Q: The target is a bacterial Xcc1710-like domain-containing protein: MRFTLEGDANRYLITRYGPGWINVNEREFHQSLLVSPEKIIADWPPQSLADCTESHFAAIAVLEPEIVLLGTGTRQQFPHPRLLRPLISQGIGVETMDTAAACRTYNIVMLENRRVVAALMMIGA

The starting nanobody is: QLQLVESGGGLVQAGGSMRLSCAASRNIDNYIMGWHRQAPGKQRELVAKIFEEYTRYADSVKGRFTISRDNTKNTVYLQMNSLKVEDTAVYYCAAYDIDTYETYWGQGTQVTVSS

Predicted structure:
Amino acid sequence: MRFTLEGDANRYLITRYGPGWINVNEREFHQSLLVSPEKIIADWPPQSLADCTESHFAAIAVLEPEIVLLGTGTRQQFPHPRLLRPLISQGIGVETMDTAAACRTYNIVMLENRRVVAALMMIGA
Amino acid sequence: QLQLVESGGGLVQAGGSMRLSCAASRNIDNYIMGWHRQAPGKQRELVAKIFEEYTRYADSVKGRFTISRDNTKNTVYLQMNSLKVEDTAVYYCAAYDIDTYETYWGQGTQVTVSS
Repeated sequence: MRFTLEGDANRYLITRYGPGWINVNEREFHQSLLVSPEKIIADWPPQSLADCTESHFAAIAVLEPEIVLLGTGTRQQFPHPRLLRPLISQGIGVETMDTAAACRTYNIVMLENRRVVAALMMIGA
Repeated sequence: QLQLVESGGGLVQAGGSMRLSCAASRNIDNYIMGWHRQAPGKQRELVAKIFEEYTRYADSVKGRFTISRDNTKNTVYLQMNSLKVEDTAVYYCAAYDIDTYETYWGQGTQVTVSS
């Protein structure tokens, strides 16, 4: 399949990442972001799991994904289940992992044509 | 109880524009606000929803409709441009409480698009 050759301008792929940065297609980002196949939200406020509130996850719920991949930075961290209630209450699946794993998993799930959002915090520099 | 009052509906010719308003009885910061519509003989469907700056639109209205909000007035808007006959429906304002998981509905406003 050659989807990257035509029409891919409307589908976002995480192409590279490292400490303090994530590339989506040809754009480089340095702060927490939401990535979906059809949009990038570059100003998602929490920089770490400790900064998160239920409202930050309610914002993701608006996008109506099937699954959210939460990249918690350098290491996997486990959010208190209360933080995830805005997603869980609407039947949205959540998988937490370190950000590197979230980036790789996002690409796989996106290529399978599933409605996915990667909520990504930067890997520590 | 949150109360929602829609306004701005009416008759409009195809290709025209119309703006709907939904006034909430209190602060809307903790609600996912939205517009749904129900055409005769059809199920109610999502049109648009908004929380903070985050929005989602039904495919049938993307590029034509814009949802927005003014939290200082506790009001949500739906700007509808390039209207089509198939947009004819009763439009309902909805608010989903992110703390209690309850949904509140307005009574609806009729939008009729004539050819």

A: All structures here are modeled, so every effect on binding is a prediction rather than a measurement.

Q: Numbering each chain sequentially, what does N30Y in the binder's CDR1 do?

A: Predicted binding is about the same. Asparagine only grazes the target's S55, and the larger tyrosine does no more. The starting sequence remains the working design.

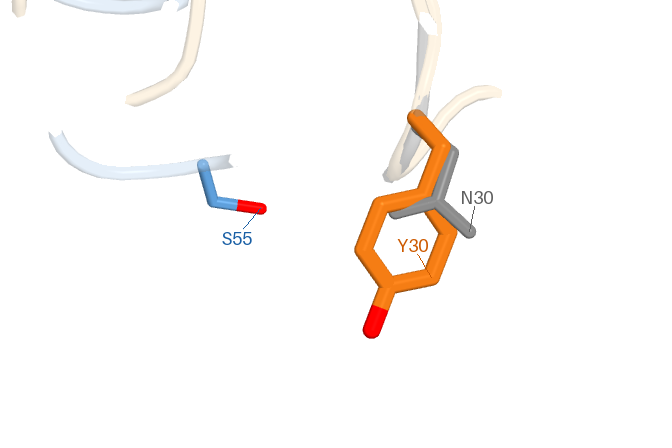
N30Y near target S55, with the old side chain gray, the new one orange and the target blue. Here and below, any dashes link polar atoms that lie close in one sampled model; the description keeps to bonds found in a majority of the models.

Q: What about Y101N, in CDR3?

A: Predicted affinity holds steady, and the change is not kept. Tyrosine hydrogen-bonds to the target's R85 and rests against R85 and S89. Asparagine gives up R85 but touches and hydrogen-bonds to S89, apparently an even trade.

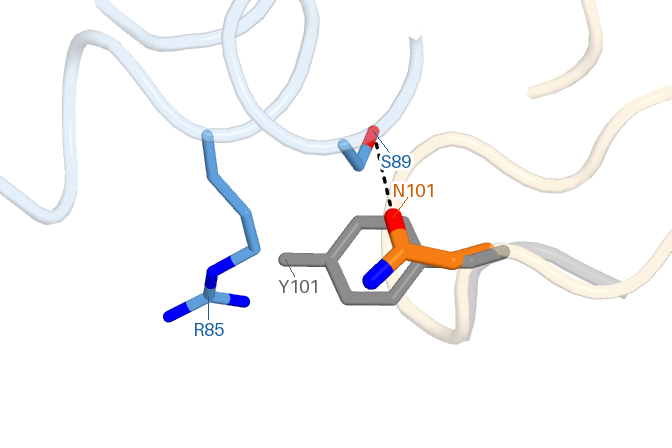
Y101N with target R85 and S89.

Q: How does R56V+Y96S, spanning CDR2 and CDR3, fare?

A: Predicted binding is far weaker, so both changes are dropped. The binder's R56 lies along the target's V62, L63 and E64, with a hydrogen bond to the L63 backbone and a salt bridge to E64. Binder Y96 hydrogen-bonds to target S89 and leans on Q90. Shorter side chains probably lose much of this, but the mutant cannot be placed reliably, and neither change can be blamed alone.

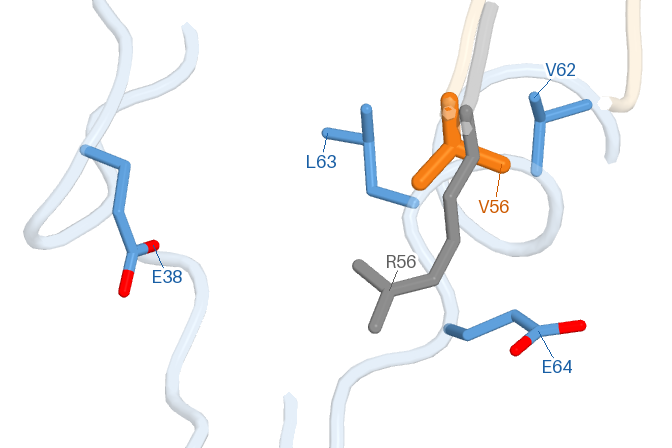
R56V with target E38, V62, L63 and E64.

Q: And T55A, in CDR2?

A: Predicted affinity falls sharply, and threonine stays. Its hydrogen bond to the target's K39 uses the binder's backbone, which alanine also has, and the mutant has no dependable pose. The contacts do not explain this loss.

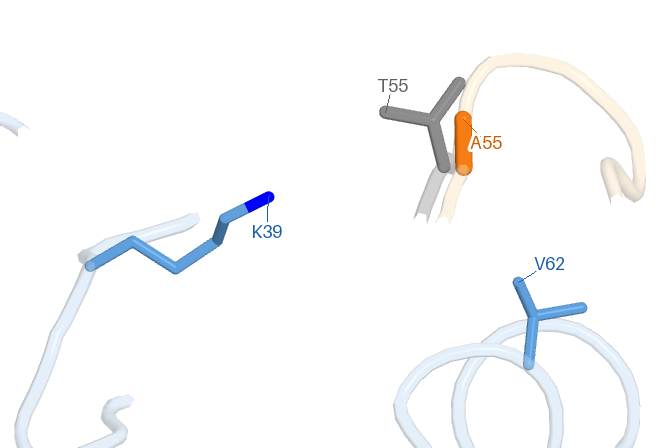
T55A with target K39 and V62.

Q: What happens with Y101S?

A: It is predicted to boost binding and enters the working design. Serine exchanges tyrosine's contacts with the target's R85 and S89 for a hydrogen bond to S89. Asparagine makes such a bond too, without benefit, so serine's smaller size may be what helps.

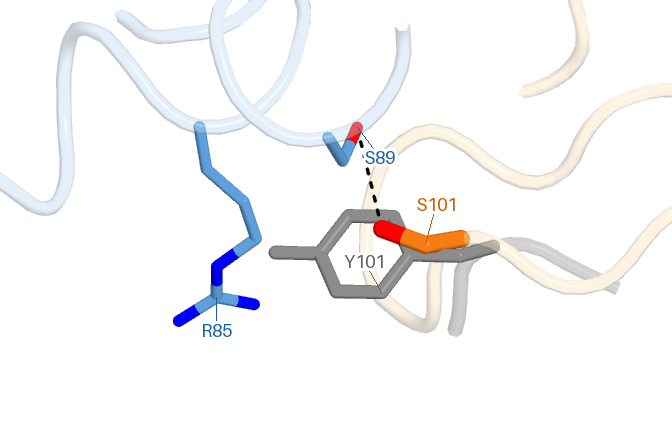
Y101S with target R85 and S89.

Q: What does K49Y+F51K do in CDR2?

A: The pair is predicted to diminish binding greatly and is discarded. Binder K49 touches the target's V62 and forms a salt bridge with E64, while binder F51 covers target S55, A58 and A59. The mutant has no trustworthy pose. Removing a charge pair and putting a charge on a largely nonpolar patch could each be costly, but their effects cannot be separated here.

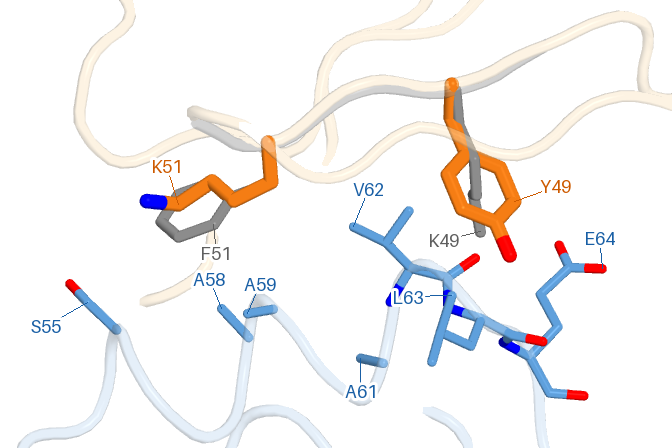
K49Y+F51K laid onto the earlier design's pose, with target residues including S55, A58, A59, V62 and E64.

Q: How about Y96L, in CDR3?

A: Predicted binding is essentially unchanged, and tyrosine is retained. Leucine still meets the target's Q90 but cannot hydrogen-bond to S89 through its side chain, which suggests that this bond is dispensable.

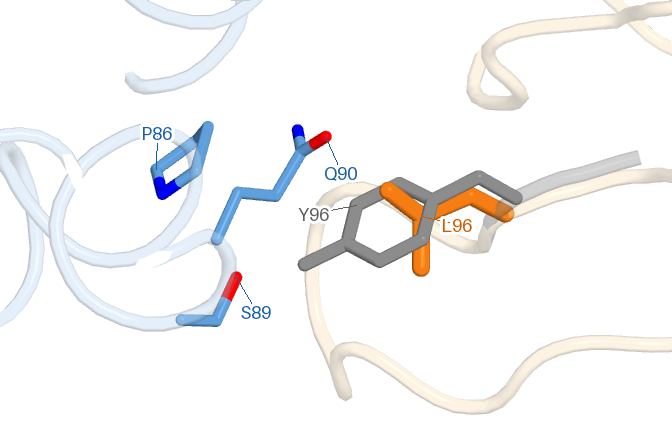
Y96L with target P86, S89 and Q90.

Q: What comes of R56Y?

A: Predicted affinity rises greatly, making this the working design. Tyrosine lies against the target's V62 and E64, giving up arginine's salt bridge to E64 and hydrogen bond to L63. Meanwhile, the binder's framework residue L46 reaches E64, and its K49 gains a hydrogen bond to the backbone of target A61. The ring may seat this face better, while K49 still supplies a partner for E64's charge. Removing arginine also ends a possible repulsion from the target's nearby R115.

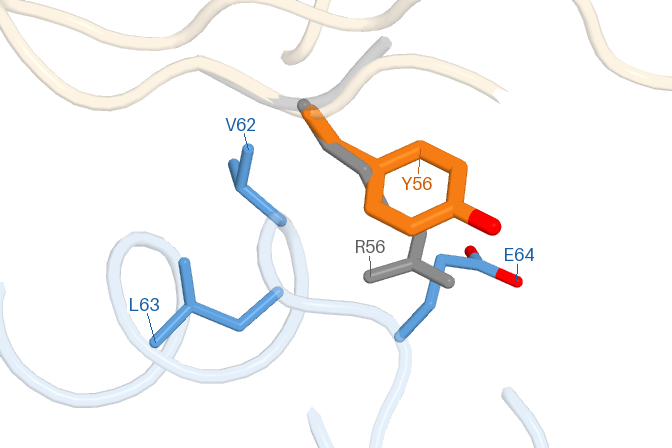
R56Y with target V62, L63 and E64.

Q: And D29T, in CDR1?

A: Predicted affinity stays level, so aspartate remains. Neither side chain makes lasting contact with the target, which probably explains why removing the charge matters so little.

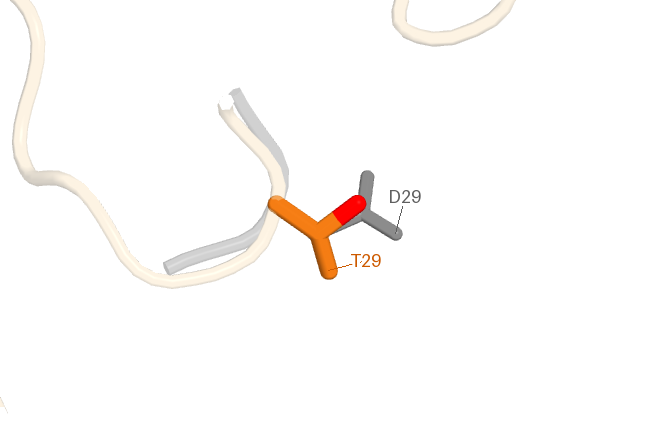
D29T, with no target residue close enough to be drawn.

Q: What does T55F do?

A: It leaves predicted binding about where it is, and the working design stands. Phenylalanine preserves the backbone hydrogen bond to the target's K39. Since threonine and phenylalanine both serve where alanine does not, some bulk may help support the loop.

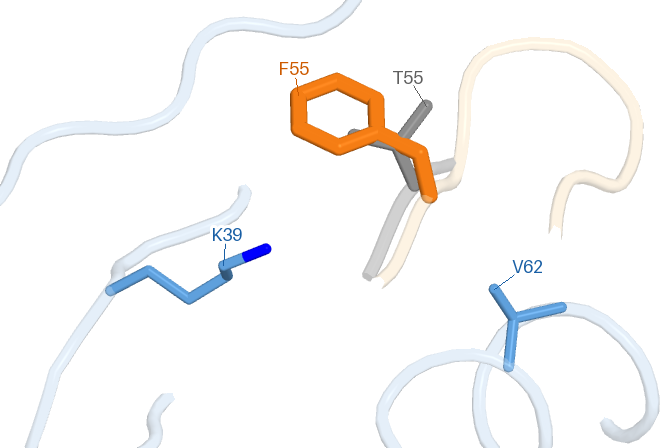
T55F with target K39 and V62.

Q: What about T55F+D99K, which adds a change in CDR3?

A: Predicted binding is stronger, and both changes are carried forward. Binder D99 sits near the target's E54, another negative charge. Lysine turns that pairing into a salt bridge while keeping a backbone hydrogen bond to target R85. Because T55F alone is neutral, the charge reversal probably drives the gain.

There are apparent costs. Binder F55 loses the bond to target K39 and only brushes K39, V62 and L63. The binder's F51 also leaves target A59, and its E53 comes near the like-charged target D43.

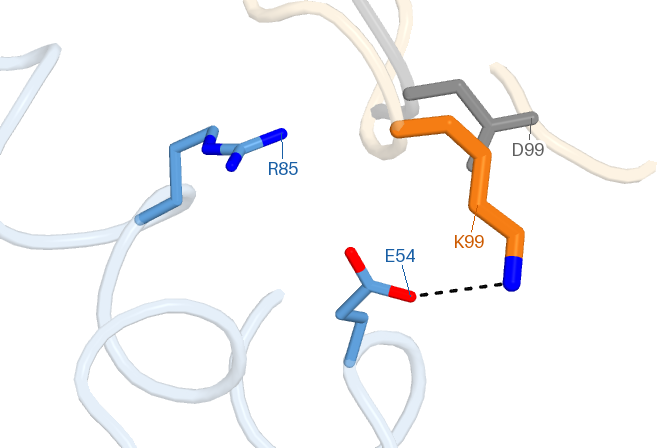
D99K with target E54 and R85.

Q: How does Y56V compare?

A: Predicted affinity falls steeply, so tyrosine stays. Valine touches the target's V62 and L63 but no longer E64, and binder K49 loses its hydrogen bond to the backbone of target A61. Valine seems too short to seat this region as the ring does, which would also fit the result for R56V+Y96S.

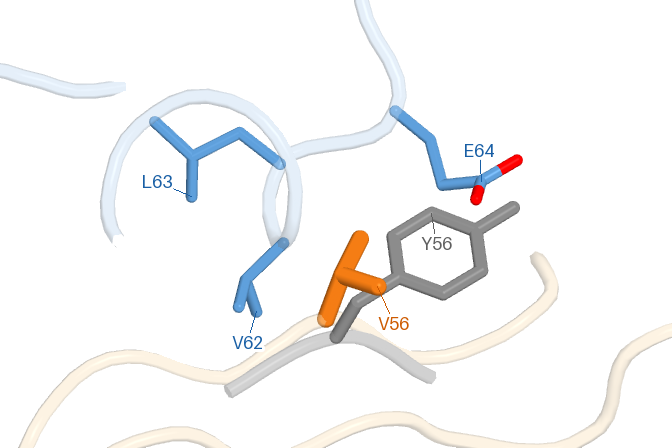
Y56V with target V62, L63 and E64.

Q: And Y54V, nearby in CDR2?

A: There is little difference in predicted binding, and the change is set aside. Tyrosine contacts the target's I41, A59 and V62, whereas valine contacts I41, V62 and L63, so this nonpolar patch appears to accept either. Elsewhere, binder F51 regains target A59, binder S101 recovers a hydrogen bond to target S89 that the working design now lacks, and binder E53 is no longer close to target D43.

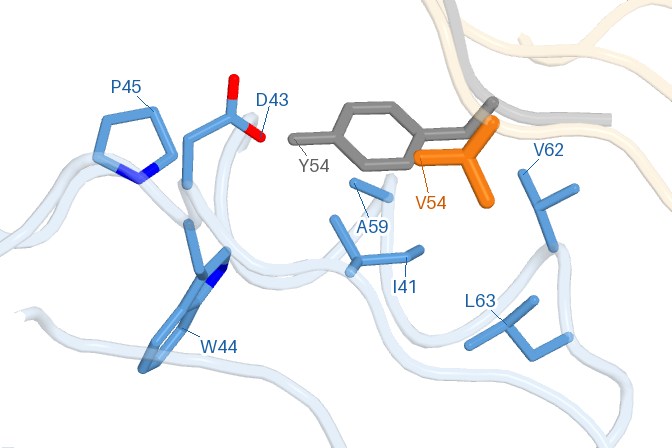
Y54V with target residues including I41, A59, V62 and L63.

Q: What is the effect of E52L, in the same loop?

A: Predicted affinity is much the same, and glutamate is kept. Either residue only skims the target's S55. Binder F51 picks up target A59 again, with no evident benefit.

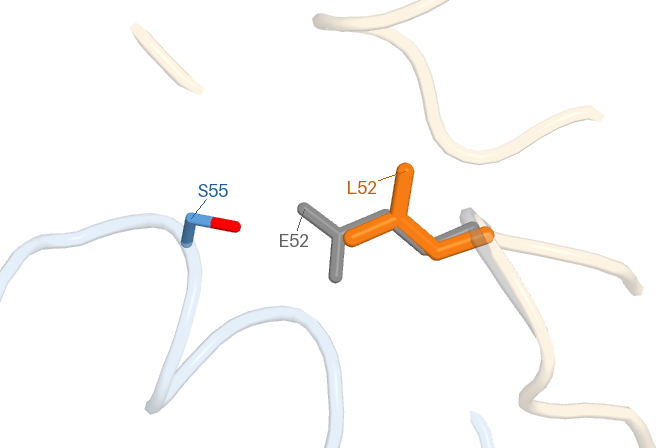
E52L with target S55.

Q: What happens with K49T?

A: This change is predicted to diminish binding severely and is not adopted. Lysine stretches across the target's V62 and E64, forming a salt bridge with E64 and a hydrogen bond to the A61 backbone. The mutant's pose is uncertain, but threonine lacks both the reach and the charge. Tyrosine in K49Y+F51K is also uncharged, consistent with a need for a long, positive side chain.

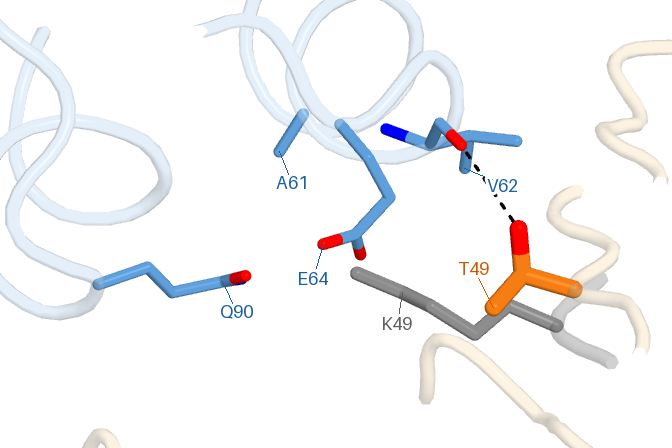
K49T with target A61, V62, E64 and Q90.

Q: How does F51G+S101V turn out?

A: Predicted binding is much weaker, and neither change is kept. Glycine loses the ring's contacts with the target's S55, A58 and V62, and the binder adopts a different pose. Where serine rests on target R85, valine now meets I14, T15, R16, Y17, C103 and R104. Losing an aromatic anchor is a plausible cause, though the valine may contribute.

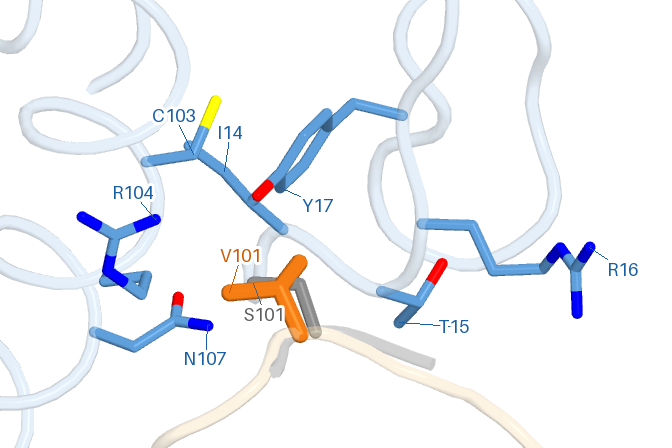
S101V with the old binder laid onto the new pose, near target I14 to Y17, C103, R104 and N107.

Q: Which design is best overall?

A: It carries T55F+R56Y+D99K+Y101S. Its predicted binding is far stronger than the starting nanobody's, and its interface is modeled with confidence.

Its sequence is: QLQLVESGGGLVQAGGSMRLSCAASRNIDNYIMGWHRQAPGKQRELVAKIFEEYFYYADSVKGRFTISRDNTKNTVYLQMNSLKVEDTAVYYCAAYDIKTSETYWGQGTQVTVSS

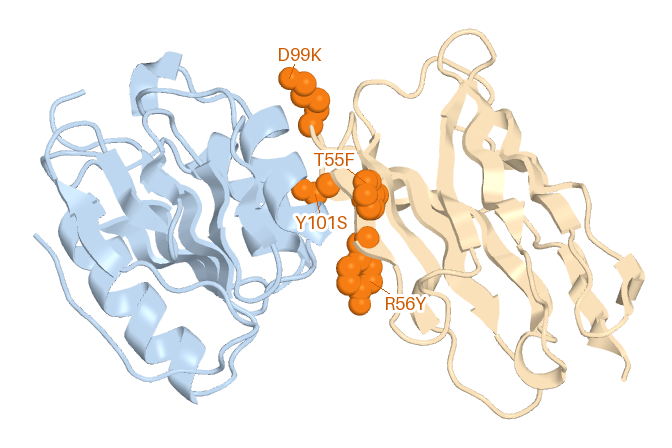
The final complex, with the target pale blue, the binder pale orange and side chains that differ from the start as orange spheres.

Q: What does this target want from a binder?

A: The predictions favor nonpolar cover for the target's helix around A58 and V62, supplied by the binder's I32, F51, Y54, Y56 and I98. Tyrosine does far better than arginine or valine at 56, while 54 also accepts valine. They favor lysines facing the acidic residues at either end of that patch: binder K49 for target E64, and binder K99 for target E54.

Along the target's helix from R85 to Q90, binder position 96 takes tyrosine or leucine, and 101 does best with a small, polar serine. The changes at binder positions 29, 30 and 52 make little predicted difference.

The predictions argue against removing the binder's lysine at 49, shrinking 55 to alanine or 56 to valine, and leaving an acid at 99. Losing the ring at 51 also looks risky, although that evidence comes only from paired changes.